# Designing a nanobody against bacterial ClpS

ClpS is a bacterial adapter protein that delivers substrates to the ATP-dependent Clp protease. The site considered here is mostly helical, with a strand and nearby loops contributing.

Target sequence: MSQNDQQGDVATQKKSKTKAQKPRLFKVIFHNDDYTTMEFVVRALEVIFNKSPAEATQIMLRIHKRGQGVAGVYSREVAETKVHQTKEWARQEGHPLMVTMEPE

Starting nanobody: QVQLQESGGGLVQAGGSLRLSCVASGRNFRLINVVWFRQAPGKERKFVAAINGRATGYAESVKGRFTISRDNAKNTVHLQMNSLKPEDTAVYYCHSDDEEVQETYWGKGTQVTVSS

Backbone model:
Amino acid sequence: MSQNDQQGDVATQKKSKTKAQKPRLFKVIFHNDDYTTMEFVVRALEVIFNKSPAEATQIMLRIHKRGQGVAGVYSREVAETKVHQTKEWARQEGHPLMVTMEPE
Amino acid sequence: QVQLQESGGGLVQAGGSLRLSCVASGRNFRLINVVWFRQAPGKERKFVAAINGRATGYAESVKGRFTISRDNAKNTVHLQMNSLKPEDTAVYYCHSDDEEVQETYWGKGTQVTVSS
């Protein structure tokens, strides 16, 4: 009788490949300052964040009154892009607008 | 999978005009929100113009010279560039996102070179 065991060795289930990152949504946040014009804030919200004039005005007023406001909620990749687009446009126009993102 | 493609770049003398196009391939994606950026060698990518379903916006350096528009029948966004200057020389990219599925799409870029 051979001493060989069956080769059905499952010594390996292997390694798990994990990779799935949990998708999460991020808020994009505008912060108030004394130099960025209300007109630019409304324009950026309308054009980059696809807000209606009424929504953009409401968000702008919230930023002014509360110090910050949420421009929208997106996946990380979309939020990062919108933050960069807005900051680059603001910088090009001489506005010190601070735009950040954080998990929802 | 959605793909964006720019066209219409090339070499032009200062004062001249070019018309860029951004098209999307892929079923069920409408080009509604488009942002044009440009990037000169060694420089950061800069905002040029944007259009969405109701509004347009322009960097101050191009306002009055560039016009962004959308042709919904052809699912195409155009950037008409007039009175071109050497500082407009760059690779121009279009970008669009689909907020319903939370994806972002980029074109490969088209070179614009303005000679003095």
């Amino acid at each position: 009788m051979s001493q060989n065991d069956q080769q059905g060795d499952v010594a390996t289930q292997k390694k798990s490949k994990t990779k799935a990152q949990k998708p999460r949504l991020f808020k994009v946040i505008f912060h108030n300052d004394d130099y960025t014009t209300m007109e630019f804030v409304v324009r950026a919200l309308e054009v980059i964040f696809n807000k209606s004039p009424a929504e953009a005005t409401q968000i702008m007023l919230r930023i002014h009154k509360r110090g910050q406001g949420v421009a929208g909620v997106y996946s990380r990749e979309v939020a990062e892009t919108k933050v960069h687009q807005t900051k680059e446009w603001a910088r090009q126009e001489g506005h010190p607008l601070m735009v950040t993102m954080e998990p929802e | 999978q959605v793909q964006l493609q720019e066209s219409g770049g090339g070499l032009v003398q200062a004062g001249g005009s070019l018309r860029l196009s951004c098209v999307a391939s892929g079923r069920n994606f409408r080009l509604i929100n488009v942002v044009w950026f440009r990037q000169a060698p060694g420089k950061e990518r800069k905002f040029v113009a944007a259009i969405n379903g109701r509004a347009t916006g322009y960097a101050e350096s191009v306002k009055g010279r560039f016009t962004i528009s959308r042709d919904n029948a052809k699912n195409t966004v155009h950037l008409q560039m007039n009175s071109l200057k050497p500082e407009d020389t760059a690779v121009y990219y279009c970008h669009s996102d689909d907020e319903e599925v939370q994806e972002t799409y980029w074109g490969k870029g088209t070179q614009v070179t303005v000679s003095s």

Residues are numbered sequentially along each chain, not by an antibody scheme. Every structure and effect described here is computed rather than measured. Each variant is built on and compared with the current lead, initially the starting nanobody.

## The CDR3 edge and the surface around the target's V47

Q102M gives a predicted loss. In CDR3, the glutamine rests against the target's Y74 and S75 and hydrogen-bonds with S75. Methionine touches the target's L25 and S75 but makes none of those bonds, suggesting that greasy contact is a poor substitute here.

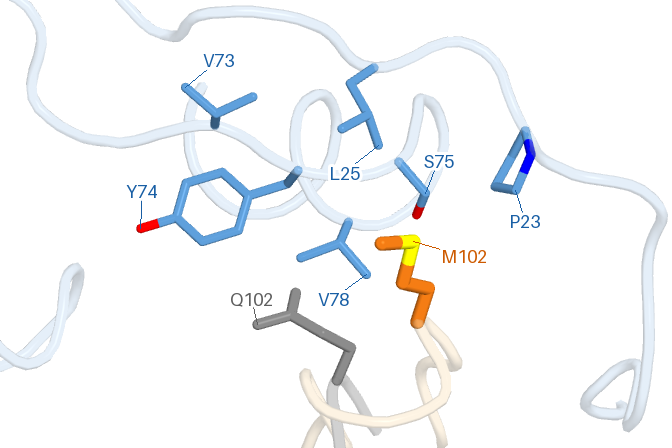
Q102M near the target's L25, Y74 and S75, with the old side chain gray, the new one orange and target residues blue. Throughout, dashed lines are the polar contacts of just the one model drawn; the text counts only contacts that most of the models share.

V35T with G57Y ranks far worse. In CDR1, threonine gives up valine's contact with the target's Q85. In CDR2, glycine only grazes the target's V47 and W89, whereas tyrosine presses on R43 and V47 and hydrogen-bonds to E46. The nanobody shifts and its H95 leaves the target's T81, perhaps to accommodate the ring, though neither replacement is isolated.

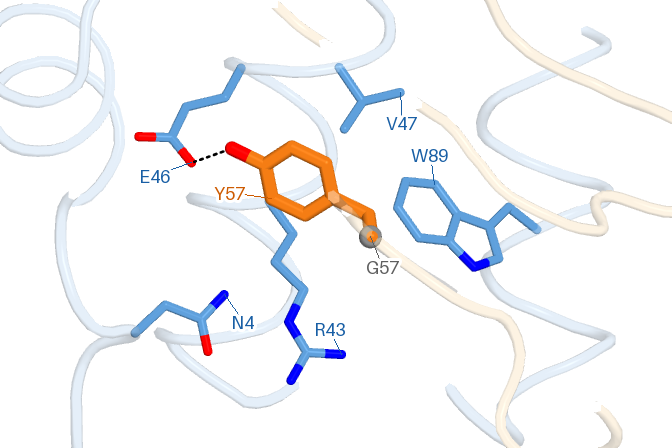
G57Y near the target's R43, E46, V47 and W89, with the old binder laid onto the new pose.

With G57R alone, predicted binding is far weaker. No reliable bound arrangement emerges. A long cation may be too bulky for the glycine's spot, and could also be repelled by the target's R43.

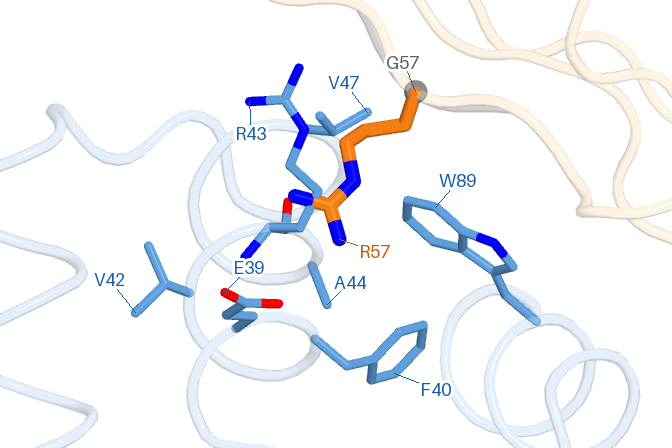
G57R laid onto the earlier pose, near the target's R43, V47 and W89.

A55W brings a large predicted loss. This CDR2 alanine lightly touches the target's R43 and V47, while tryptophan lies against P53 instead. The ring probably cannot fit where the methyl group sits.

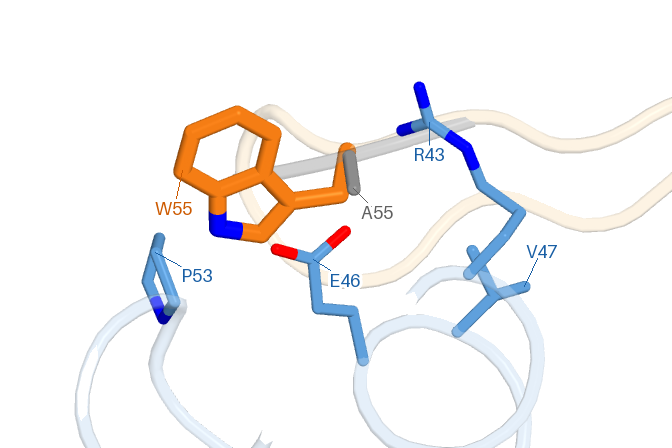
A55W near the target's R43, E46, V47 and P53, with the old binder laid onto the new pose.

V35Q raises predicted affinity. Valine leans on the target's Q85, whereas glutamine hydrogen-bonds to the backbone of the target's V47, and the binder's N33 settles against the target's N50. A salt bridge from framework E44 to the target's R91 disappears, but reaching a backbone partner seems to matter more. This variant becomes the current lead.

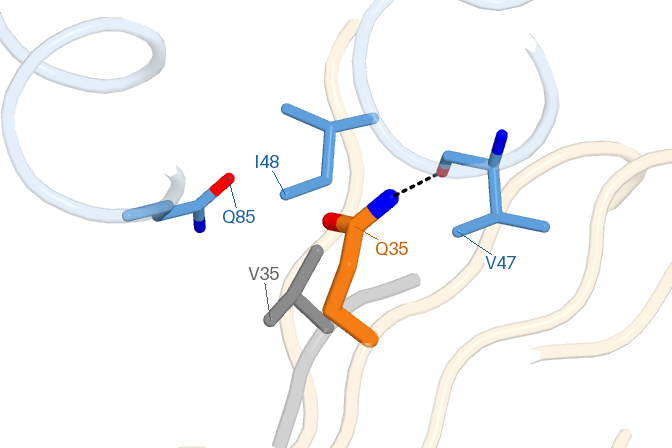
V35Q beside the target's V47, I48 and Q85.

Together, G53K, A55G and T104D rank far worse. Binder position 53 makes no lasting contact either way, and glycine at 55 loses alanine's contact with the target's E46. In CDR3, position 104 moves from the target's E77 to V78 and T81, possibly because aspartate avoids the like charge. The binder's Q35 also loses its backbone bond, and the causes cannot be separated.

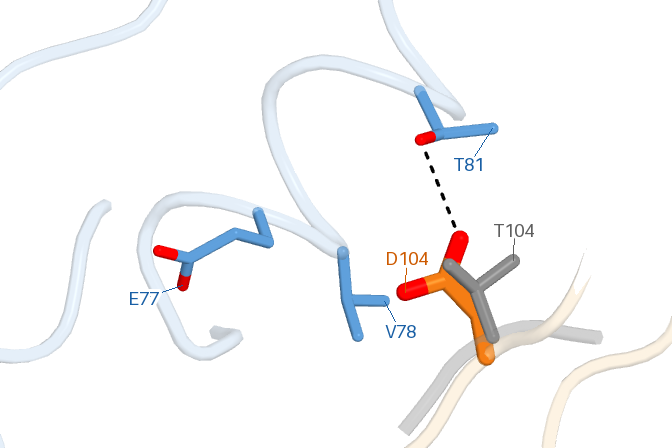
T104D beside the target's E77, V78 and T81.

Predicted affinity falls with Q35L. Leucine returns to the target's Q85, as valine did, and cannot hydrogen-bond to the V47 backbone. That supports a role for glutamine's amide beyond filling space.

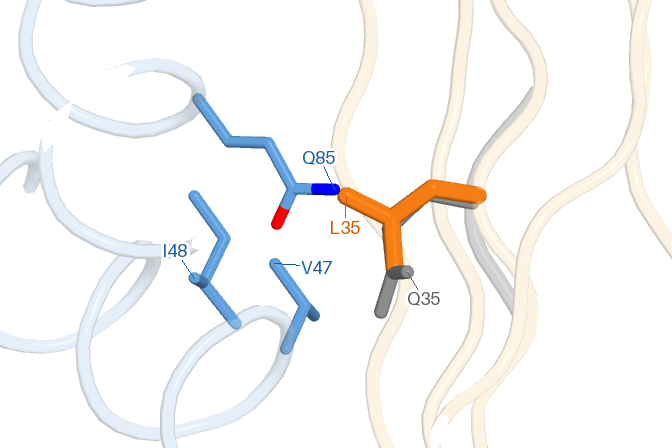
Q35L beside the target's V47, I48 and Q85.

For A55N, the predicted loss is large. Asparagine keeps alanine's contact with the target's E46, bonds to its backbone and touches V47. However, the binder's Q35 and A50 both lose their hold on V47, so the added bulk seems to disturb more useful contacts nearby.

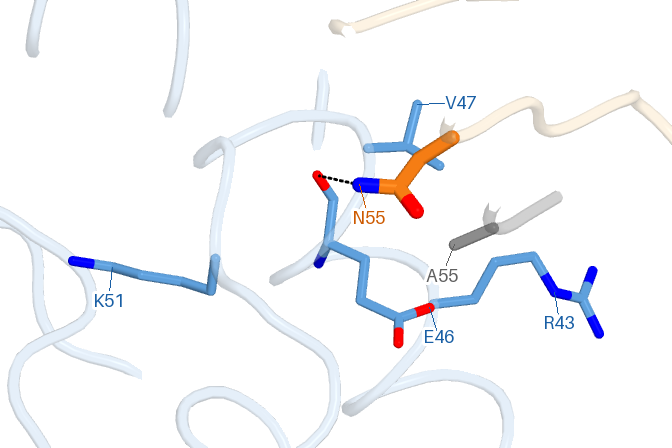
A55N near the target's R43, E46 and V47.

The combination of Q35Y, A50L and Y58Q ranks far worse, with no dependable pose. It enlarges the binder's Q35 and A50, both of which meet the target's V47, and removes a ring that skims W89. Crowding around V47 is a plausible cause.

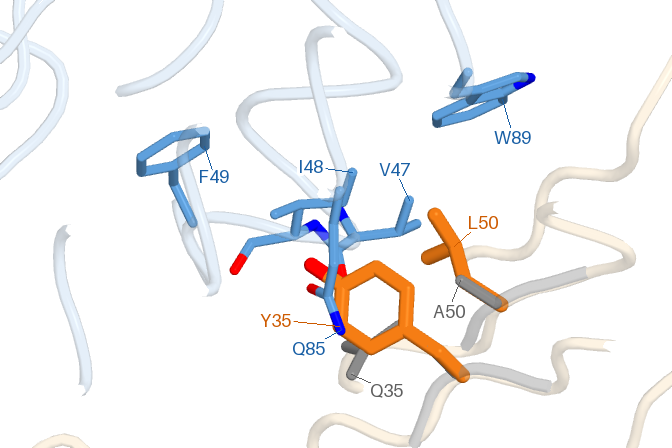
Q35Y and A50L laid onto the earlier pose, near the target's V47, Q85 and W89.

## CDR3 along the target's Y74 to K82

Pairing N33S with Q102I makes predicted binding much weaker. In CDR1, serine hydrogen-bonds to the target's N50, which asparagine simply rested against. Isoleucine touches the target's P23 and keeps a main-chain bond to S75, but loses glutamine's side-chain bond and Y74 contact. The binder's Q35 bond also goes, as do E99's links to the target's N50 and K82, so the damage appears widespread.

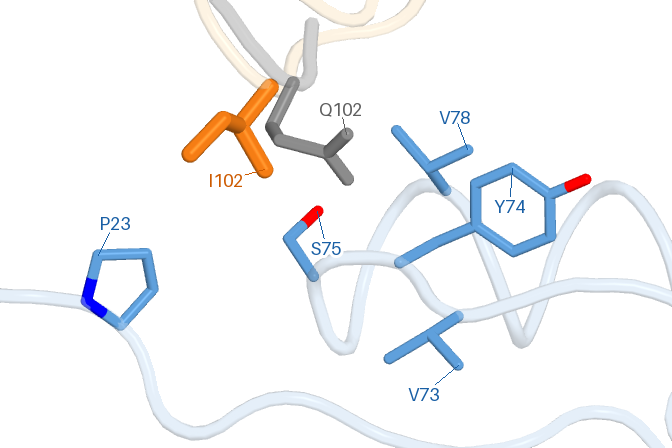
Q102I near the target's P23, Y74 and S75.

I51F, Y58N and Q102F produce a large predicted loss. Binder position 51 stays off the target, and 58 still only brushes the target's W89. Phenylalanine at 102 meets the target's P23, L25 and S75 without glutamine's hydrogen bonds, and the binder's Q35 and E99 lose bonds too. This fits a polar preference at 102, although the other replacements may contribute.

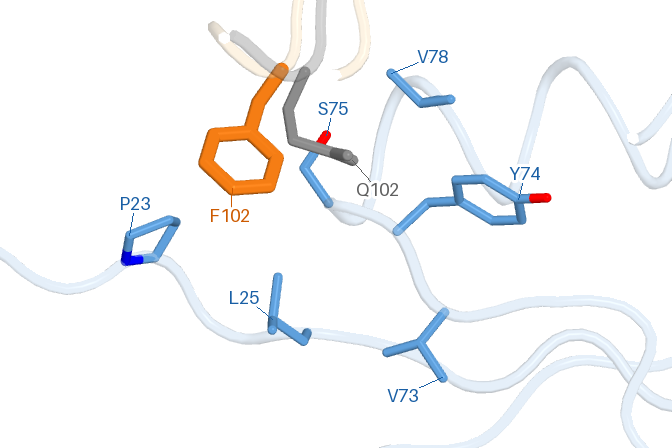
Q102F near the target's P23, L25, Y74 and S75.

Y58F plus E103K ranks better. Either ring at 58 only skims the target's W89. Lysine at 103 keeps glutamate's faint contact with the target's V78 and also approaches E77, while the binder's T104 gains hydrogen bonds to E77 and contact with V78. Reversing the charge near E77 may let CDR3 settle closer, but neither replacement is tested alone. Both enter the current lead.

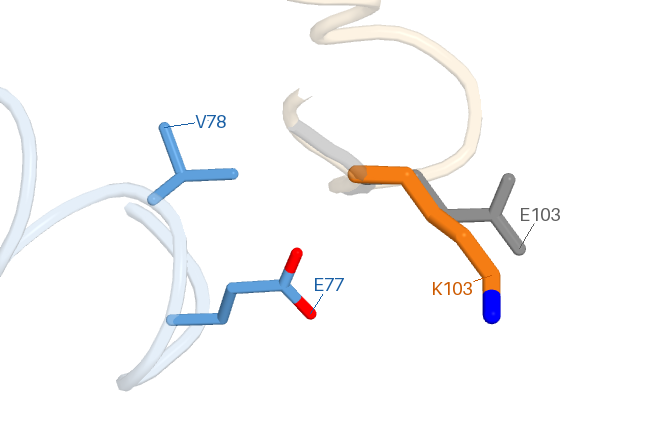
E103K beside the target's E77 and V78.

## CDR2 and its neighbors across the helices

G57P sends predicted affinity sharply down, leaving no convincing pose. Glycine lies just within reach of the target's R43, V47 and W89. Proline restricts the backbone and removes its amide hydrogen, which may distort this stretch of CDR2.

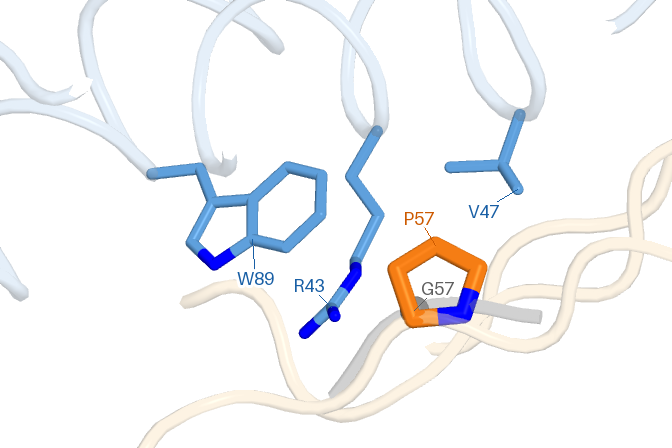
G57P laid onto the earlier pose, near the target's R43, V47 and W89.

T56W also ranks far worse. Threonine and tryptophan both make only glancing contact with the target's R43 and V47, and the binder's D97 loses a hydrogen bond to the target's N50. These contacts do not explain so large an effect.

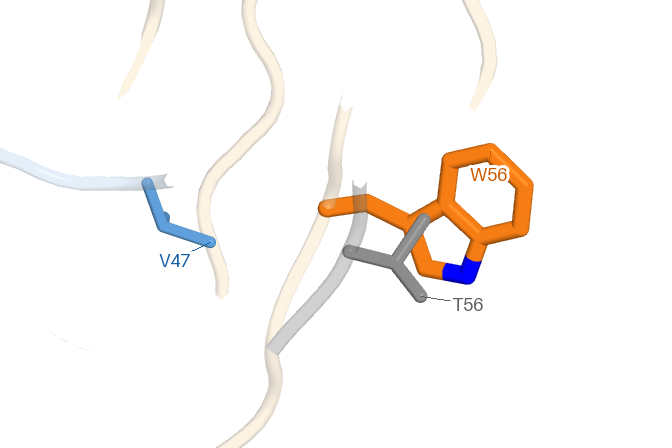
T56W near the target's V47.

N28S, N52A and G57A together give a predicted gain. Binder position 28 has no stable contact before or after. Alanine at 52 trades asparagine's bond to the target's E46 backbone and contact with N50 for packing on V47. Alanine at 57 fits against the target's R43, V47 and W89, which glycine only grazed. Small methyl groups seem to suit this surface even though the binder's D97 and T104 shed hydrogen bonds, but individual credit is unclear. All three join the current lead.

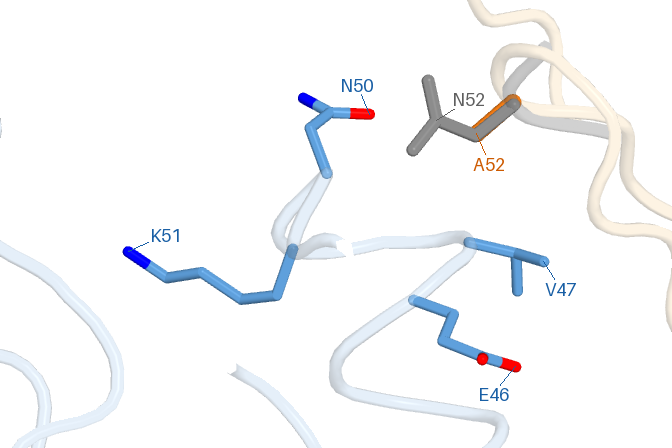
N52A beside the target's E46, V47 and N50.

With F58M, A59D and D97N, predicted binding is far weaker and no pose is trustworthy. The binder's F58 and A59 are only lightly engaged in the current lead, but D97 forms a salt bridge with the target's K82. Neutralizing it, or placing aspartate at 59 near the target's E93, could each be costly.

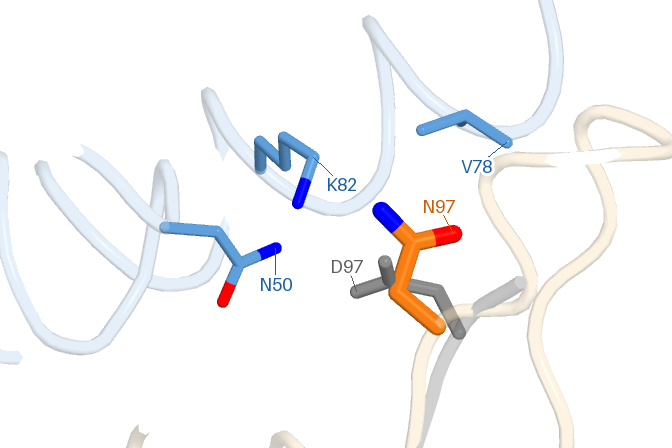
D97N laid onto the earlier pose, near the target's N50, V78 and K82.

T56R, A59F and D97V likewise bring a large predicted loss and no reliable pose. Arginine puts a positive charge near the target's R43, phenylalanine adds bulk where alanine skims W89, Q92 and E93, and valine cannot form a salt bridge with K82. Any of these might be responsible.

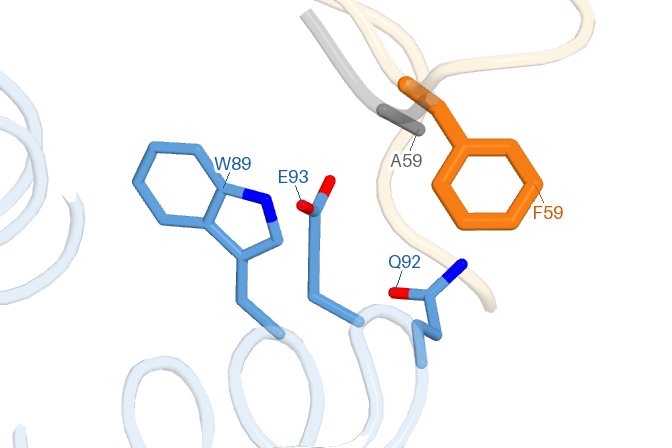
A59F near the target's W89, Q92 and E93.

F58V leaves predicted affinity about the same. Valine loses the ring's faint contact with the target's W89, which suggests that this contact contributes little. The current lead keeps phenylalanine.

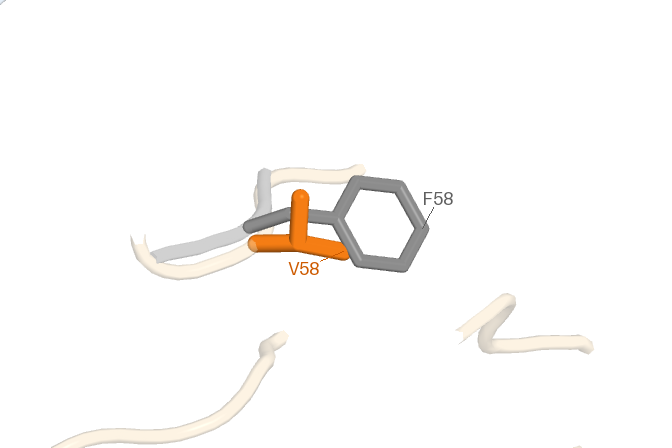
F58V, with no target residue close enough to be drawn.

N33P, A52V and T56V rank far worse. Proline retains asparagine's contact with the target's N50, valine at 52 touches N50 as well as V47, and position 56 remains marginal. Meanwhile, the binder's A55, H95 and E99 lose their links to the target's E46, T81 and N50, respectively. Extra bulk or altered loop shape may unseat the interface.

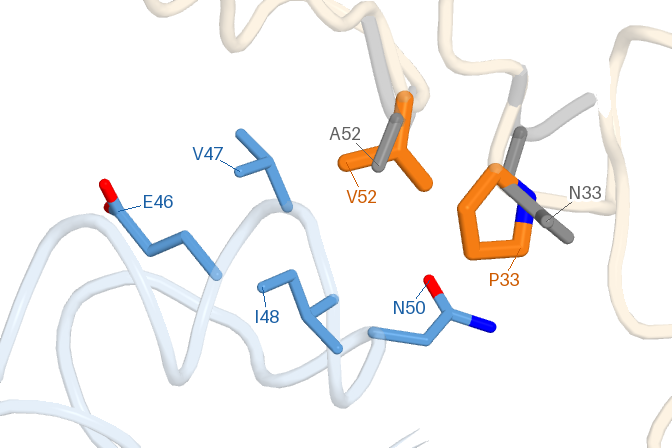
A52V and N33P near the target's E46, V47, I48 and N50.

## The whole interface

The best design carries N28S, V35Q, N52A, G57A, Y58F and E103K. It ranks far better than the starting nanobody, and its interface is predicted with confidence.

Final nanobody: QVQLQESGGGLVQAGGSLRLSCVASGRSFRLINVQWFRQAPGKERKFVAAIAGRATAFAESVKGRFTISRDNAKNTVHLQMNSLKPEDTAVYYCHSDDEEVQKTYWGKGTQVTVSS

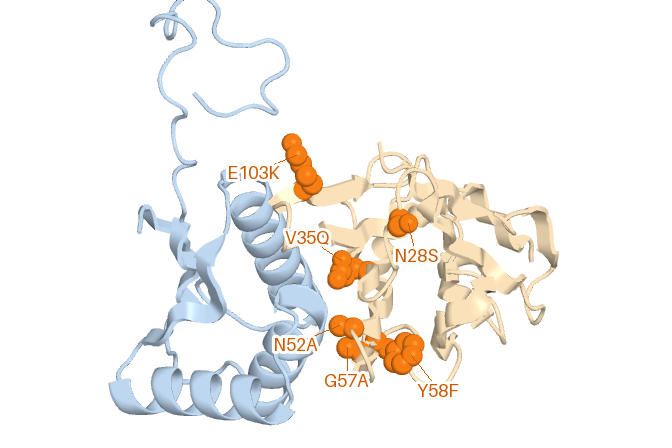
The final complex, with the target pale blue, the binder pale orange and side chains that differ from the start shown as orange spheres.

Around the target's V47, the predictions favor close fit by small side chains: alanines at binder positions 50, 52, 55 and 57, with glutamine at 35 reaching the target's backbone. Along CDR3 they favor polar partners. The binder's Q102 bonds to the target's S75, T104 to E77 and H95 to Q85, while acidic D97 and E99 pair with K82. Lysine at 103 may complement the target's E77. Framework F37 and F47 supply aromatic packing on the target's Q85 and W89, though neither is varied here, and binder position 58 appears not to need a ring.

The predictions argue against bulky side chains at binder positions 55 to 57, proline at 57, and hydrophobic replacements for Q35 or Q102. Removing D97's charge also looks risky, although that evidence comes only from combined replacements.